# Antibody Fv designs against YcgL domain-containing protein PP_4590

Target PP_4590: MKRICSIYKSPRKNEMYLYVLKADGLERVPEGLLPFFGTPVHAFDLVLTPERKLAREDITKVLENLESQGYHLQMPPLEDEYIEHLPEELLRRNDPV

Starting Fv, numbered sequentially along each chain: VH: EVQLVQSGAEVKKPGASVKVSCKASGYIITYYDMHWVRQAPGQGLEWIGYIERGNRKPTYRRKFQGRVTMTADTSTSTVYMELSSLRSEDTAVYYCARDDFVPPLIYYWGQGTLVTVSS VL: DVQVTQSPSSLSASVGDRVTITCRSSQSLLDDSGINQLSWYLHKPGKAPQLLIYEGSFRLSGVPDRFSGSGSGTDFTLTISSLQPEDFATYYCQQTYSDVYTFGQGTKVEIK

Here is the predicted structure of the unmutated complex.
């Protein structure tokens, strides 16, 4: 399965990234996320396939989240500090079931 | 924000060694590969090698094998490149550079370090 | 190792000119996922290299649309549709297909 994905940087949280399907843009991103994330700054468009190796993320999980919810939130390396500030709803939706 | 700040310029004699540092901020260095690239005067960009995230395993271009050592110190968030048995043709600006979302898509660069090898 | 060769090594052009730079690989850079493992960089003296195009034809966000990448497999082209004063620089292709990443020899674009 081949998907064109747009990746956005957070201007507020260093090393936090938001993946969306390019065709959807930000339409499927929860409203509660954007105040926390800040105004998304576009970084890259990438073709994602199950065979692609991502620097920090599991490609299978990313593709699954894009299909099921239309976005994937990549957390910063210091997740304890950042997790404490995320809305509870977003934390549960981003976890694997 | 991600920043890569390199050590200052160096002047060395032939046969000596040089160790260039690259201090990273805004991320944890064990999560990304770090590449080293140089440019000699009047020459093009030359990829030297990289040190792999996680296991810190280096990979070097064959022409540098045996003269280059890349290491990382996670406690100081600093990556090093040491080049030994220096020759005049090693005079160059040396850059550290980090990959991004899809290795080796190199997006973040240090400011460069001039190394001059002169008799 | 996979080698990439640029052409020309230098060129002179005027503002507004269309500029074409080619990069030829010793082997195909098209991977099993159908992705061309080739990037284009801009480099100005005293500054770090700057990524322009990745995966053959994808333009990095913030790069002007006058820059375009095309080609596949062994033959790739960087085109600047209307050269601007800030575009006078040296351009490099880089293959990322193998574990030993190589740059082309560079193409210096000079003002006429």

All structures, and each change's effect on binding, were computed rather than measured.

## Design 1: heavy p.Tyr31Asp, p.Tyr32Phe, p.Phe101Asn

In CDR-H1, heavy Tyr31 touched target Arg56 and Pro77, and heavy Tyr32 hydrogen-bonded to target Glu15. In CDR-H3, heavy Phe101 lay against target Ile7, Tyr17 and Phe44. Predicted binding was weaker than at the start. No reliable complex emerged, though asparagine probably suited that hydrophobic patch poorly.

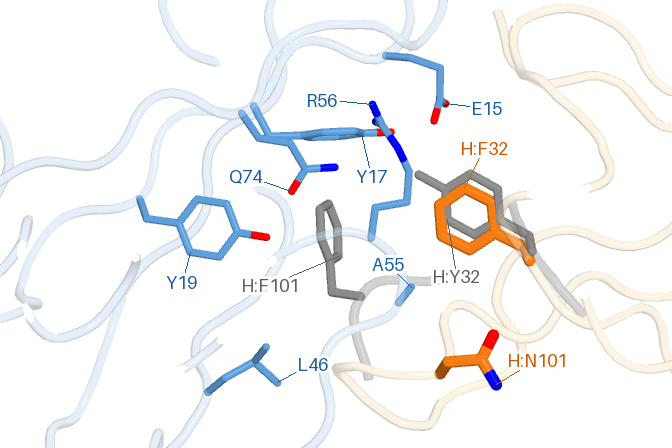
Heavy p.Phe101Asn and p.Tyr32Phe superposed on the starting complex (old side chains gray, new orange), near target Glu15 and Tyr17 (blue). These views use one predicted model apiece and draw its polar contacts as dashes; the description keeps to bonds found in a majority of the models.

## Design 2: heavy p.Ile28Thr, p.Tyr32Phe, p.Phe101Leu

Heavy Tyr32 and Phe101 changed again, alongside heavy Ile28 (CDR-H1), which touched target Pro77 and Leu78. This was a poorer predicted binder than the start. Its placement was uncertain; losing the hydroxyl that bonded target Glu15 may have contributed.

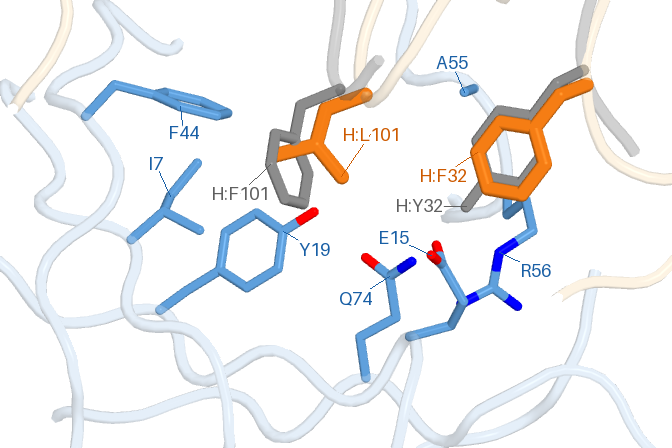
Heavy p.Phe101Leu and p.Tyr32Phe with target Ile7, Glu15 and Phe44.

## Design 3: heavy p.Tyr32Lys, p.Pro103Ile; light p.Ser33Ala

Heavy Tyr32 and Pro103 (CDR-H3) touched target Ala55, while light Ser33 (CDR-L1) hydrogen-bonded to target Thr49. The modelled interface improved, making this the running best.

The Fv shifted. Heavy Ile103 reached target Phe44 and Leu46, light Ala33 met target Glu51 and Arg52, and heavy Lys32 only grazed target Ala55. Heavy Val102 took over the hydrophobic patch from heavy Phe101, whose backbone now bonded target Gln74. Better nonpolar coverage may explain the gain, but no change was isolated.

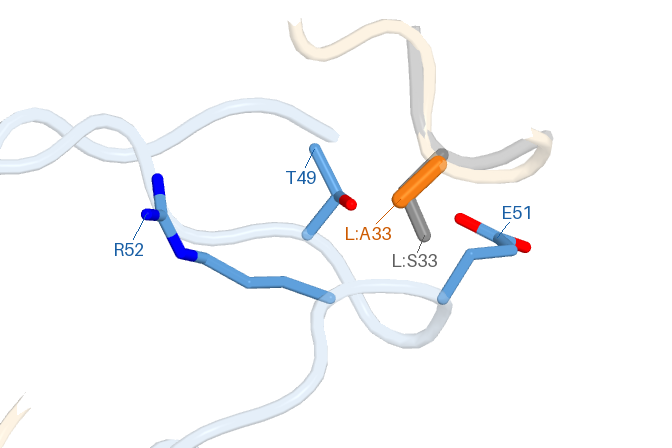
Light p.Ser33Ala with target Thr49, Glu51 and Arg52, the earlier binder superposed on the new complex.

## Design 4: heavy p.Tyr31Asn, p.Glu52Lys, p.Arg53Val

Heavy Tyr31 hydrogen-bonded to the backbone of target Leu78 and Glu79; heavy Glu52 and Arg53 (CDR-H2) had no lasting contacts. The changes were predicted to be neutral and were dropped. Heavy Asn31 touched only target Pro77, suggesting those bonds were dispensable.

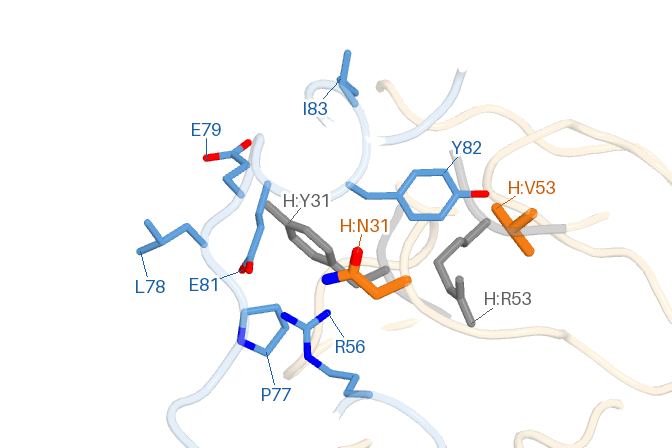
Heavy p.Tyr31Asn and p.Arg53Val with target Pro77, Leu78 and Glu79.

## Design 5: heavy p.Gly26Ala; light p.Tyr101Phe

The backbone of heavy Gly26 (CDR-H1) bonded target Asn14; light Tyr101 (CDR-L3) lacked a regular partner. Predicted binding held level, and design 3 stayed. Heavy Ala26 merely brushed target Asn14, so that bond probably mattered little.

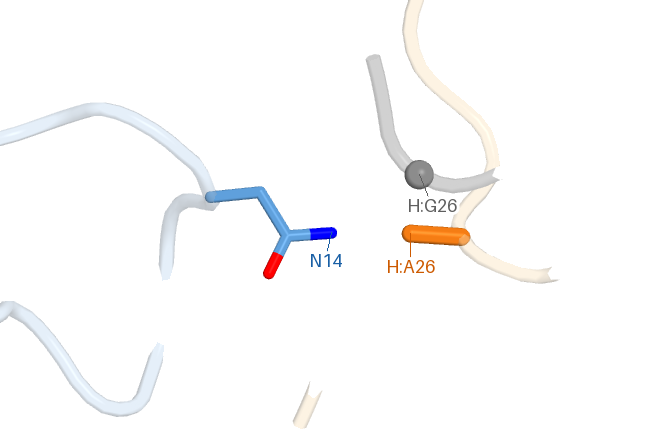
Heavy p.Gly26Ala with target Asn14.

## Design 6: heavy p.Asp99Glu, p.Phe101Val; light p.Glu55Arg

Heavy Phe101 touched target Glu15, Tyr17 and Pro77, light Glu55 (CDR-L2) salt-bridged target Arg52, and heavy Asp99 (CDR-H3) was unengaged. Predicted binding was much weaker. The Fv could not be placed reliably, plausibly because the new arginine repelled target Arg52.

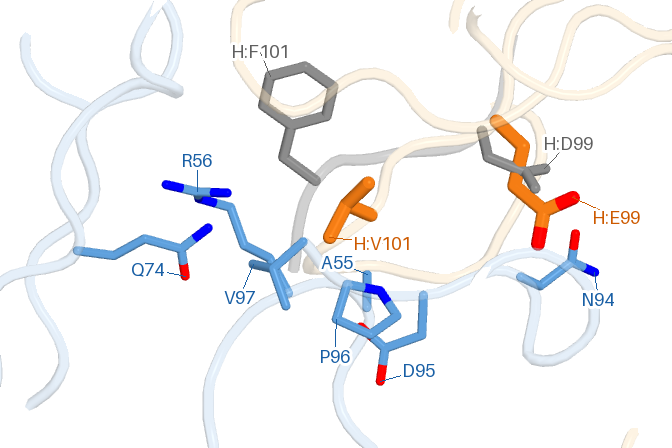
Heavy p.Phe101Val and p.Asp99Glu superposed on the earlier complex, near target Arg56 and Gln74.

## Design 7: heavy p.Gly54Val, p.Asp99His; light p.Ile35Ala

Light Ile35 (CDR-L1) rested against target Arg52; heavy Gly54 (CDR-H2) and Asp99 made no persistent contact. The modelled interface deteriorated. Light Ala35 scarcely reached the arginine, suggesting lost packing, although the heavy changes may also have altered loop shape.

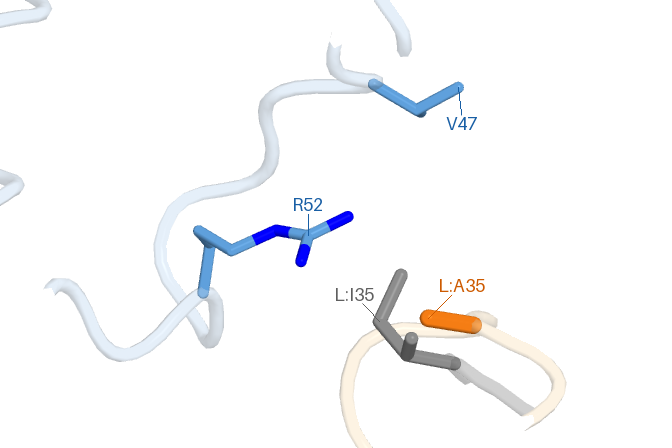
Light p.Ile35Ala with target Val47 and Arg52.

## Design 8: heavy p.Thr30Leu, p.Asp100Met, p.Val102Leu

Heavy Thr30 (CDR-H1) touched target Tyr82. In CDR-H3, heavy Asp100 met target Phe44, and heavy Val102 sat among target Ile7, Tyr17, Tyr19 and Phe44. The combination was predicted to be deleterious. Heavy Met100 kept its contact, heavy Leu30 disengaged, and heavy Leu102 lost target Tyr17 and Phe44, perhaps because leucine's shape fitted the patch less well.

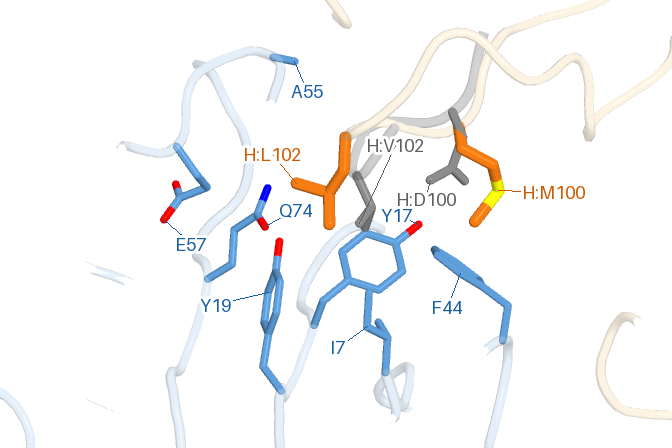
Heavy p.Val102Leu and p.Asp100Met with target Ile7, Tyr17, Tyr19 and Phe44.

## Design 9: heavy p.Tyr50Phe, p.Tyr107Trp

Heavy Tyr107 (CDR-H3) grazed target Lys9; heavy Tyr50 (CDR-H2) had no stable partner. The result was a poorer predicted binder. Neither replacement engaged the target, and heavy Tyr108 lost its hydrogen bond to target Lys9, possibly disturbed by its bulkier neighbour.

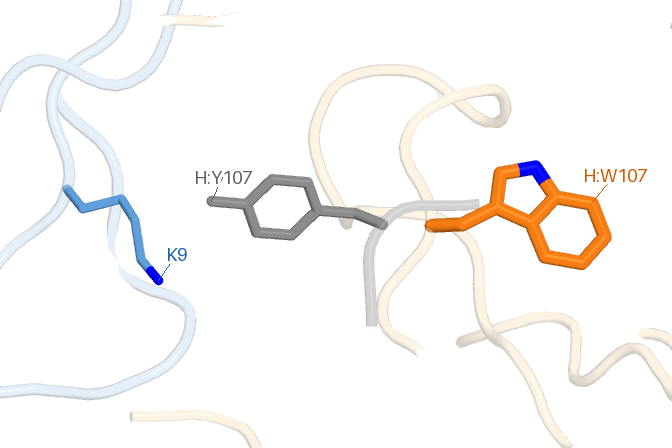
Heavy p.Tyr107Trp with target Lys9.

## Design 10: heavy p.Tyr50Arg, p.Phe101Tyr; light p.Ile35Asp

Heavy Tyr50 was unengaged, heavy Phe101 lay against target Glu15, Tyr17 and Pro77, and light Ile35 against target Arg52. Predicted binding weakened sharply. No dependable structure resulted; placing polar groups at former nonpolar contacts may have been costly.

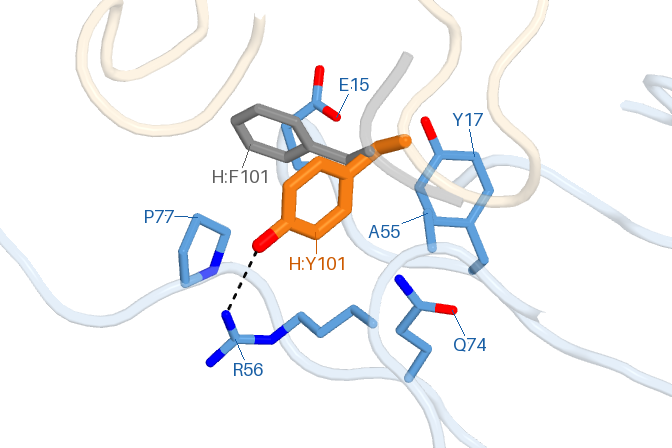
Heavy p.Phe101Tyr with target Glu15, Tyr17 and Pro77.

## Design 11: heavy p.Tyr107Ile; light p.Ser61His

Heavy Tyr107 skimmed target Lys9, and light Ser61 (CDR-L2) hydrogen-bonded to target His42 and Ala43. This was a comparable predicted binder, leaving design 3 in place. Heavy Ile107 made no lasting contact, while light His61 retained the bonds to the target backbone, which may explain the tolerance.

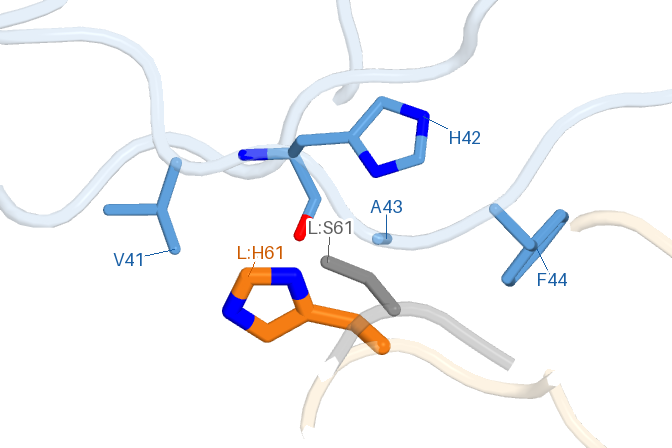
Light p.Ser61His with target His42 and Ala43.

## Design 12: heavy p.Ile103Trp; light p.Ile35Trp

Heavy Ile103 covered target Phe44 and Leu46, and light Ile35 flanked target Arg52. The pair was predicted to be strongly deleterious. Modelling gave no trustworthy complex, and one or both indole rings were probably too large.

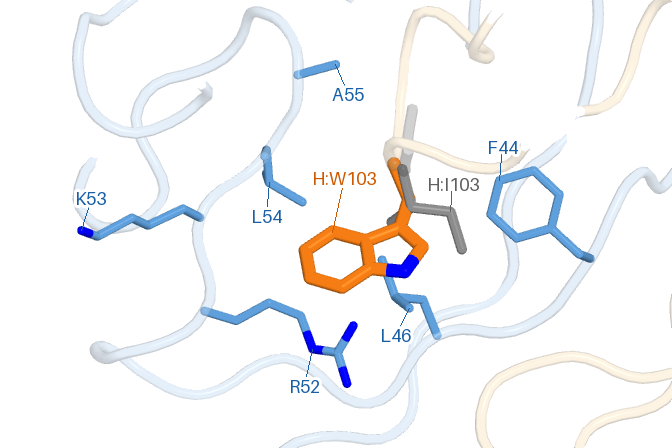
Heavy p.Ile103Trp with target Phe44, Leu46 and Arg52.

## Design 13: heavy p.Glu52Asn; light p.Glu55Leu

Light Glu55 paired with target Arg52, whereas heavy Glu52 had no regular contact. This was a far poorer predicted binder. Its placement was unresolved, but as in design 6, removing the salt bridge was a likely cause.

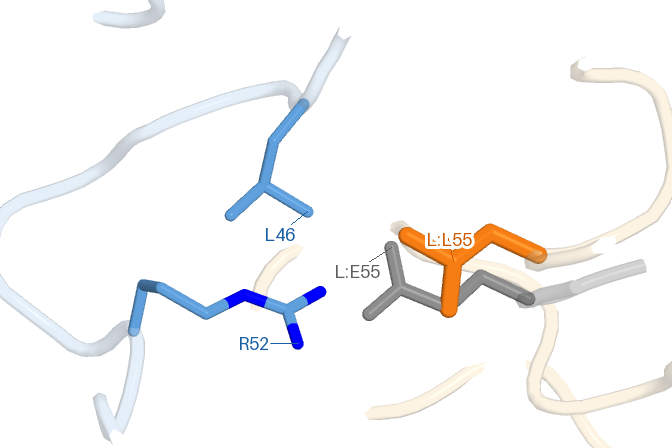
Light p.Glu55Leu with target Leu46 and Arg52.

## Design 14: heavy p.Asp100Pro, p.Phe101Pro

Heavy Asp100 touched target Phe44, and heavy Phe101 touched target Glu15, Tyr17 and Pro77. Predicted binding was much stronger, and this became the running best.

Heavy Pro100 stayed against target Phe44. Heavy Pro101 exchanged target Pro77 for Arg56 and kept the other contacts, including the backbone bond to target Gln74. Proline restricts backbone motion, so the pair may have held CDR-H3 in a suitable shape while removing a charge beside an aromatic ring.

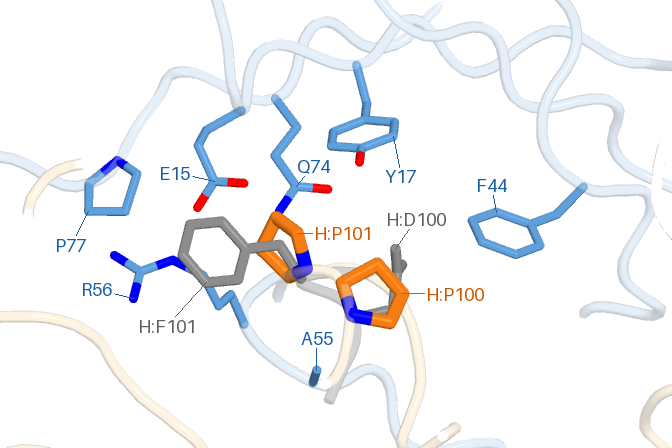
Heavy p.Phe101Pro and p.Asp100Pro with target Tyr17, Phe44, Arg56 and Gln74.

## Design 15: heavy p.Arg53Ser, p.Ile103Asn, p.Leu105Phe

Heavy Arg53 now salt-bridged target Glu84, near target Arg56; heavy Ile103 and Leu105 (CDR-H3) touched target Phe44. The modelled interface deteriorated. Heavy Ser53 disengaged, heavy Phe105 kept its contact, and heavy Asn103 traded target Phe44 for a hydrogen bond to target Arg52. That bond apparently could not offset the losses, which included heavy Val102's backbone bond to target Ala55.

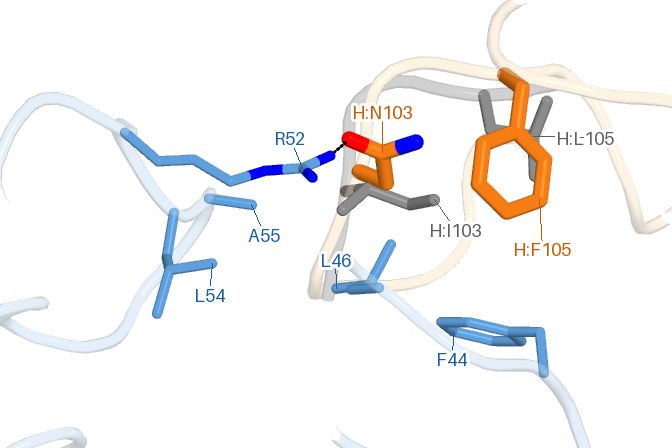
Heavy p.Ile103Asn and p.Leu105Phe with target Phe44, Leu46 and Arg52.

## Design 16: heavy p.Val102Ile, p.Pro104Lys

Heavy Val102 contacted target Ile7, Tyr17, Phe44 and Ala55; heavy Pro104 (CDR-H3) was unengaged. The changes were predicted to be beneficial and were carried forward. Heavy Ile102 kept the same partners, heavy Lys104 found none, and heavy Ile103 lost target Phe44. The contacts alone did not explain the gain, though isoleucine may have filled the patch better while keeping valine's β-branching, which leucine lacks.

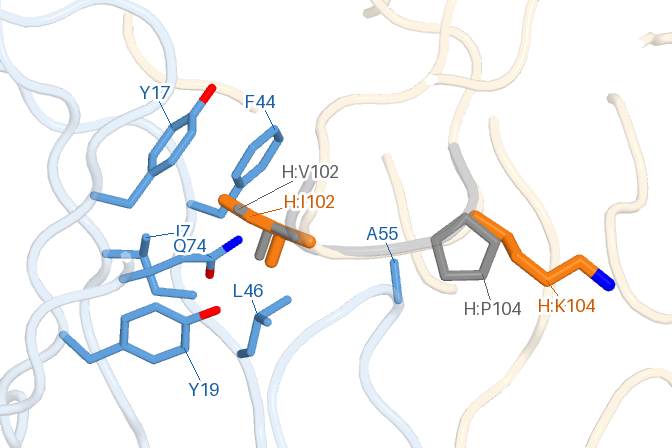
Heavy p.Val102Ile and p.Pro104Lys with target Ile7, Tyr17 and Phe44.

## Design 17: heavy p.Tyr27Gln; light p.Ser61Asp

Heavy Tyr27 (CDR-H1) leaned on target Glu15, and light Ser61 bonded target His42. Predicted binding was essentially unchanged, so the running best stood. Heavy Gln27 and light Asp61 hydrogen-bonded to those respective partners, apparently an even exchange.

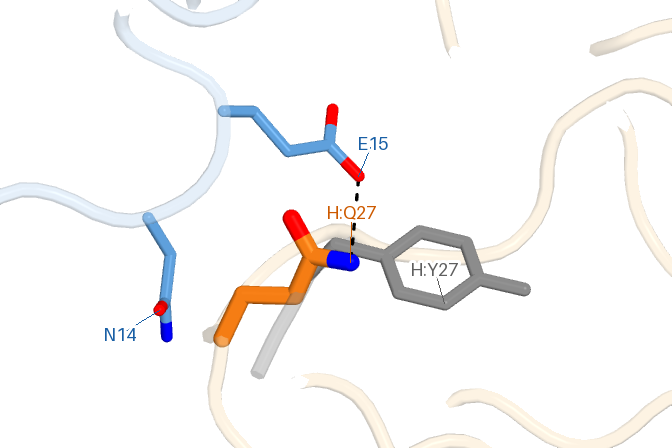
Heavy p.Tyr27Gln with target Asn14 and Glu15, the earlier binder superposed on the new complex.

## Design 18: heavy p.Pro101Ala; light p.Ile35Leu

Heavy Pro101 touched target Glu15, Tyr17 and Arg56; light Ile35 touched target Arg52. The changes were predicted to be neutral and were not kept. Light Leu35 preserved its contact, and heavy Ala101 retained target Arg56 and the bond to target Gln74, suggesting that backbone placement mattered more than the ring.

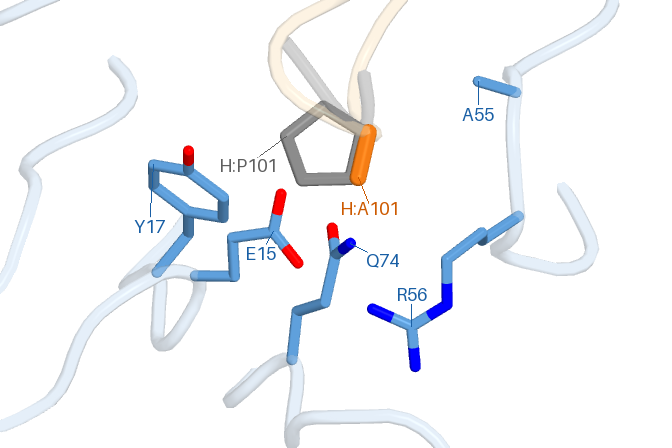
Heavy p.Pro101Ala with target Tyr17, Arg56 and Gln74.

## The final design and what the target wants

Design 16 was best overall, a far better predicted binder than the start. It carried heavy p.Tyr32Lys, p.Asp100Pro, p.Phe101Pro, p.Val102Ile, p.Pro103Ile and p.Pro104Lys, plus light p.Ser33Ala.

Final sequence: VH: EVQLVQSGAEVKKPGASVKVSCKASGYIITYKDMHWVRQAPGQGLEWIGYIERGNRKPTYRRKFQGRVTMTADTSTSTVYMELSSLRSEDTAVYYCARDPPIIKLIYYWGQGTLVTVSS VL: DVQVTQSPSSLSASVGDRVTITCRSSQSLLDDAGINQLSWYLHKPGKAPQLLIYEGSFRLSGVPDRFSGSGSGTDFTLTISSLQPEDFATYYCQQTYSDVYTFGQGTKVEIK

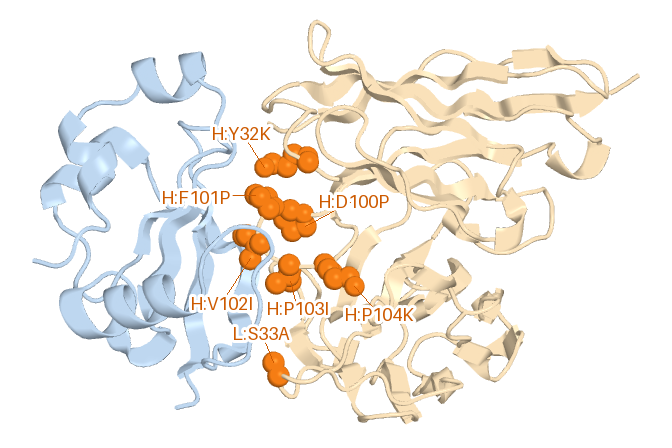
The final complex, with the target pale blue, the binder pale orange and changed side chains as orange spheres.

The predictions favored a compact, nonpolar CDR-H3 contact surface: proline at heavy 100, proline or alanine at heavy 101, and isoleucines at heavy 102 and 103. This stretch covered target Ile7, Tyr17, Phe44 and Leu46, with backbone bonds to target Ala55 and Gln74. Around target Arg52, they favored glutamate at light 55 and isoleucine or leucine at light 35. Heavy 27 and light 61 tolerated polar replacements.

They disfavored designs that removed light Glu55, put leucine at heavy 102, made heavy 103 bulky or polar, or made light 35 tiny, acidic or bulky. Because changes always came in groups, each single-position preference remained an inference.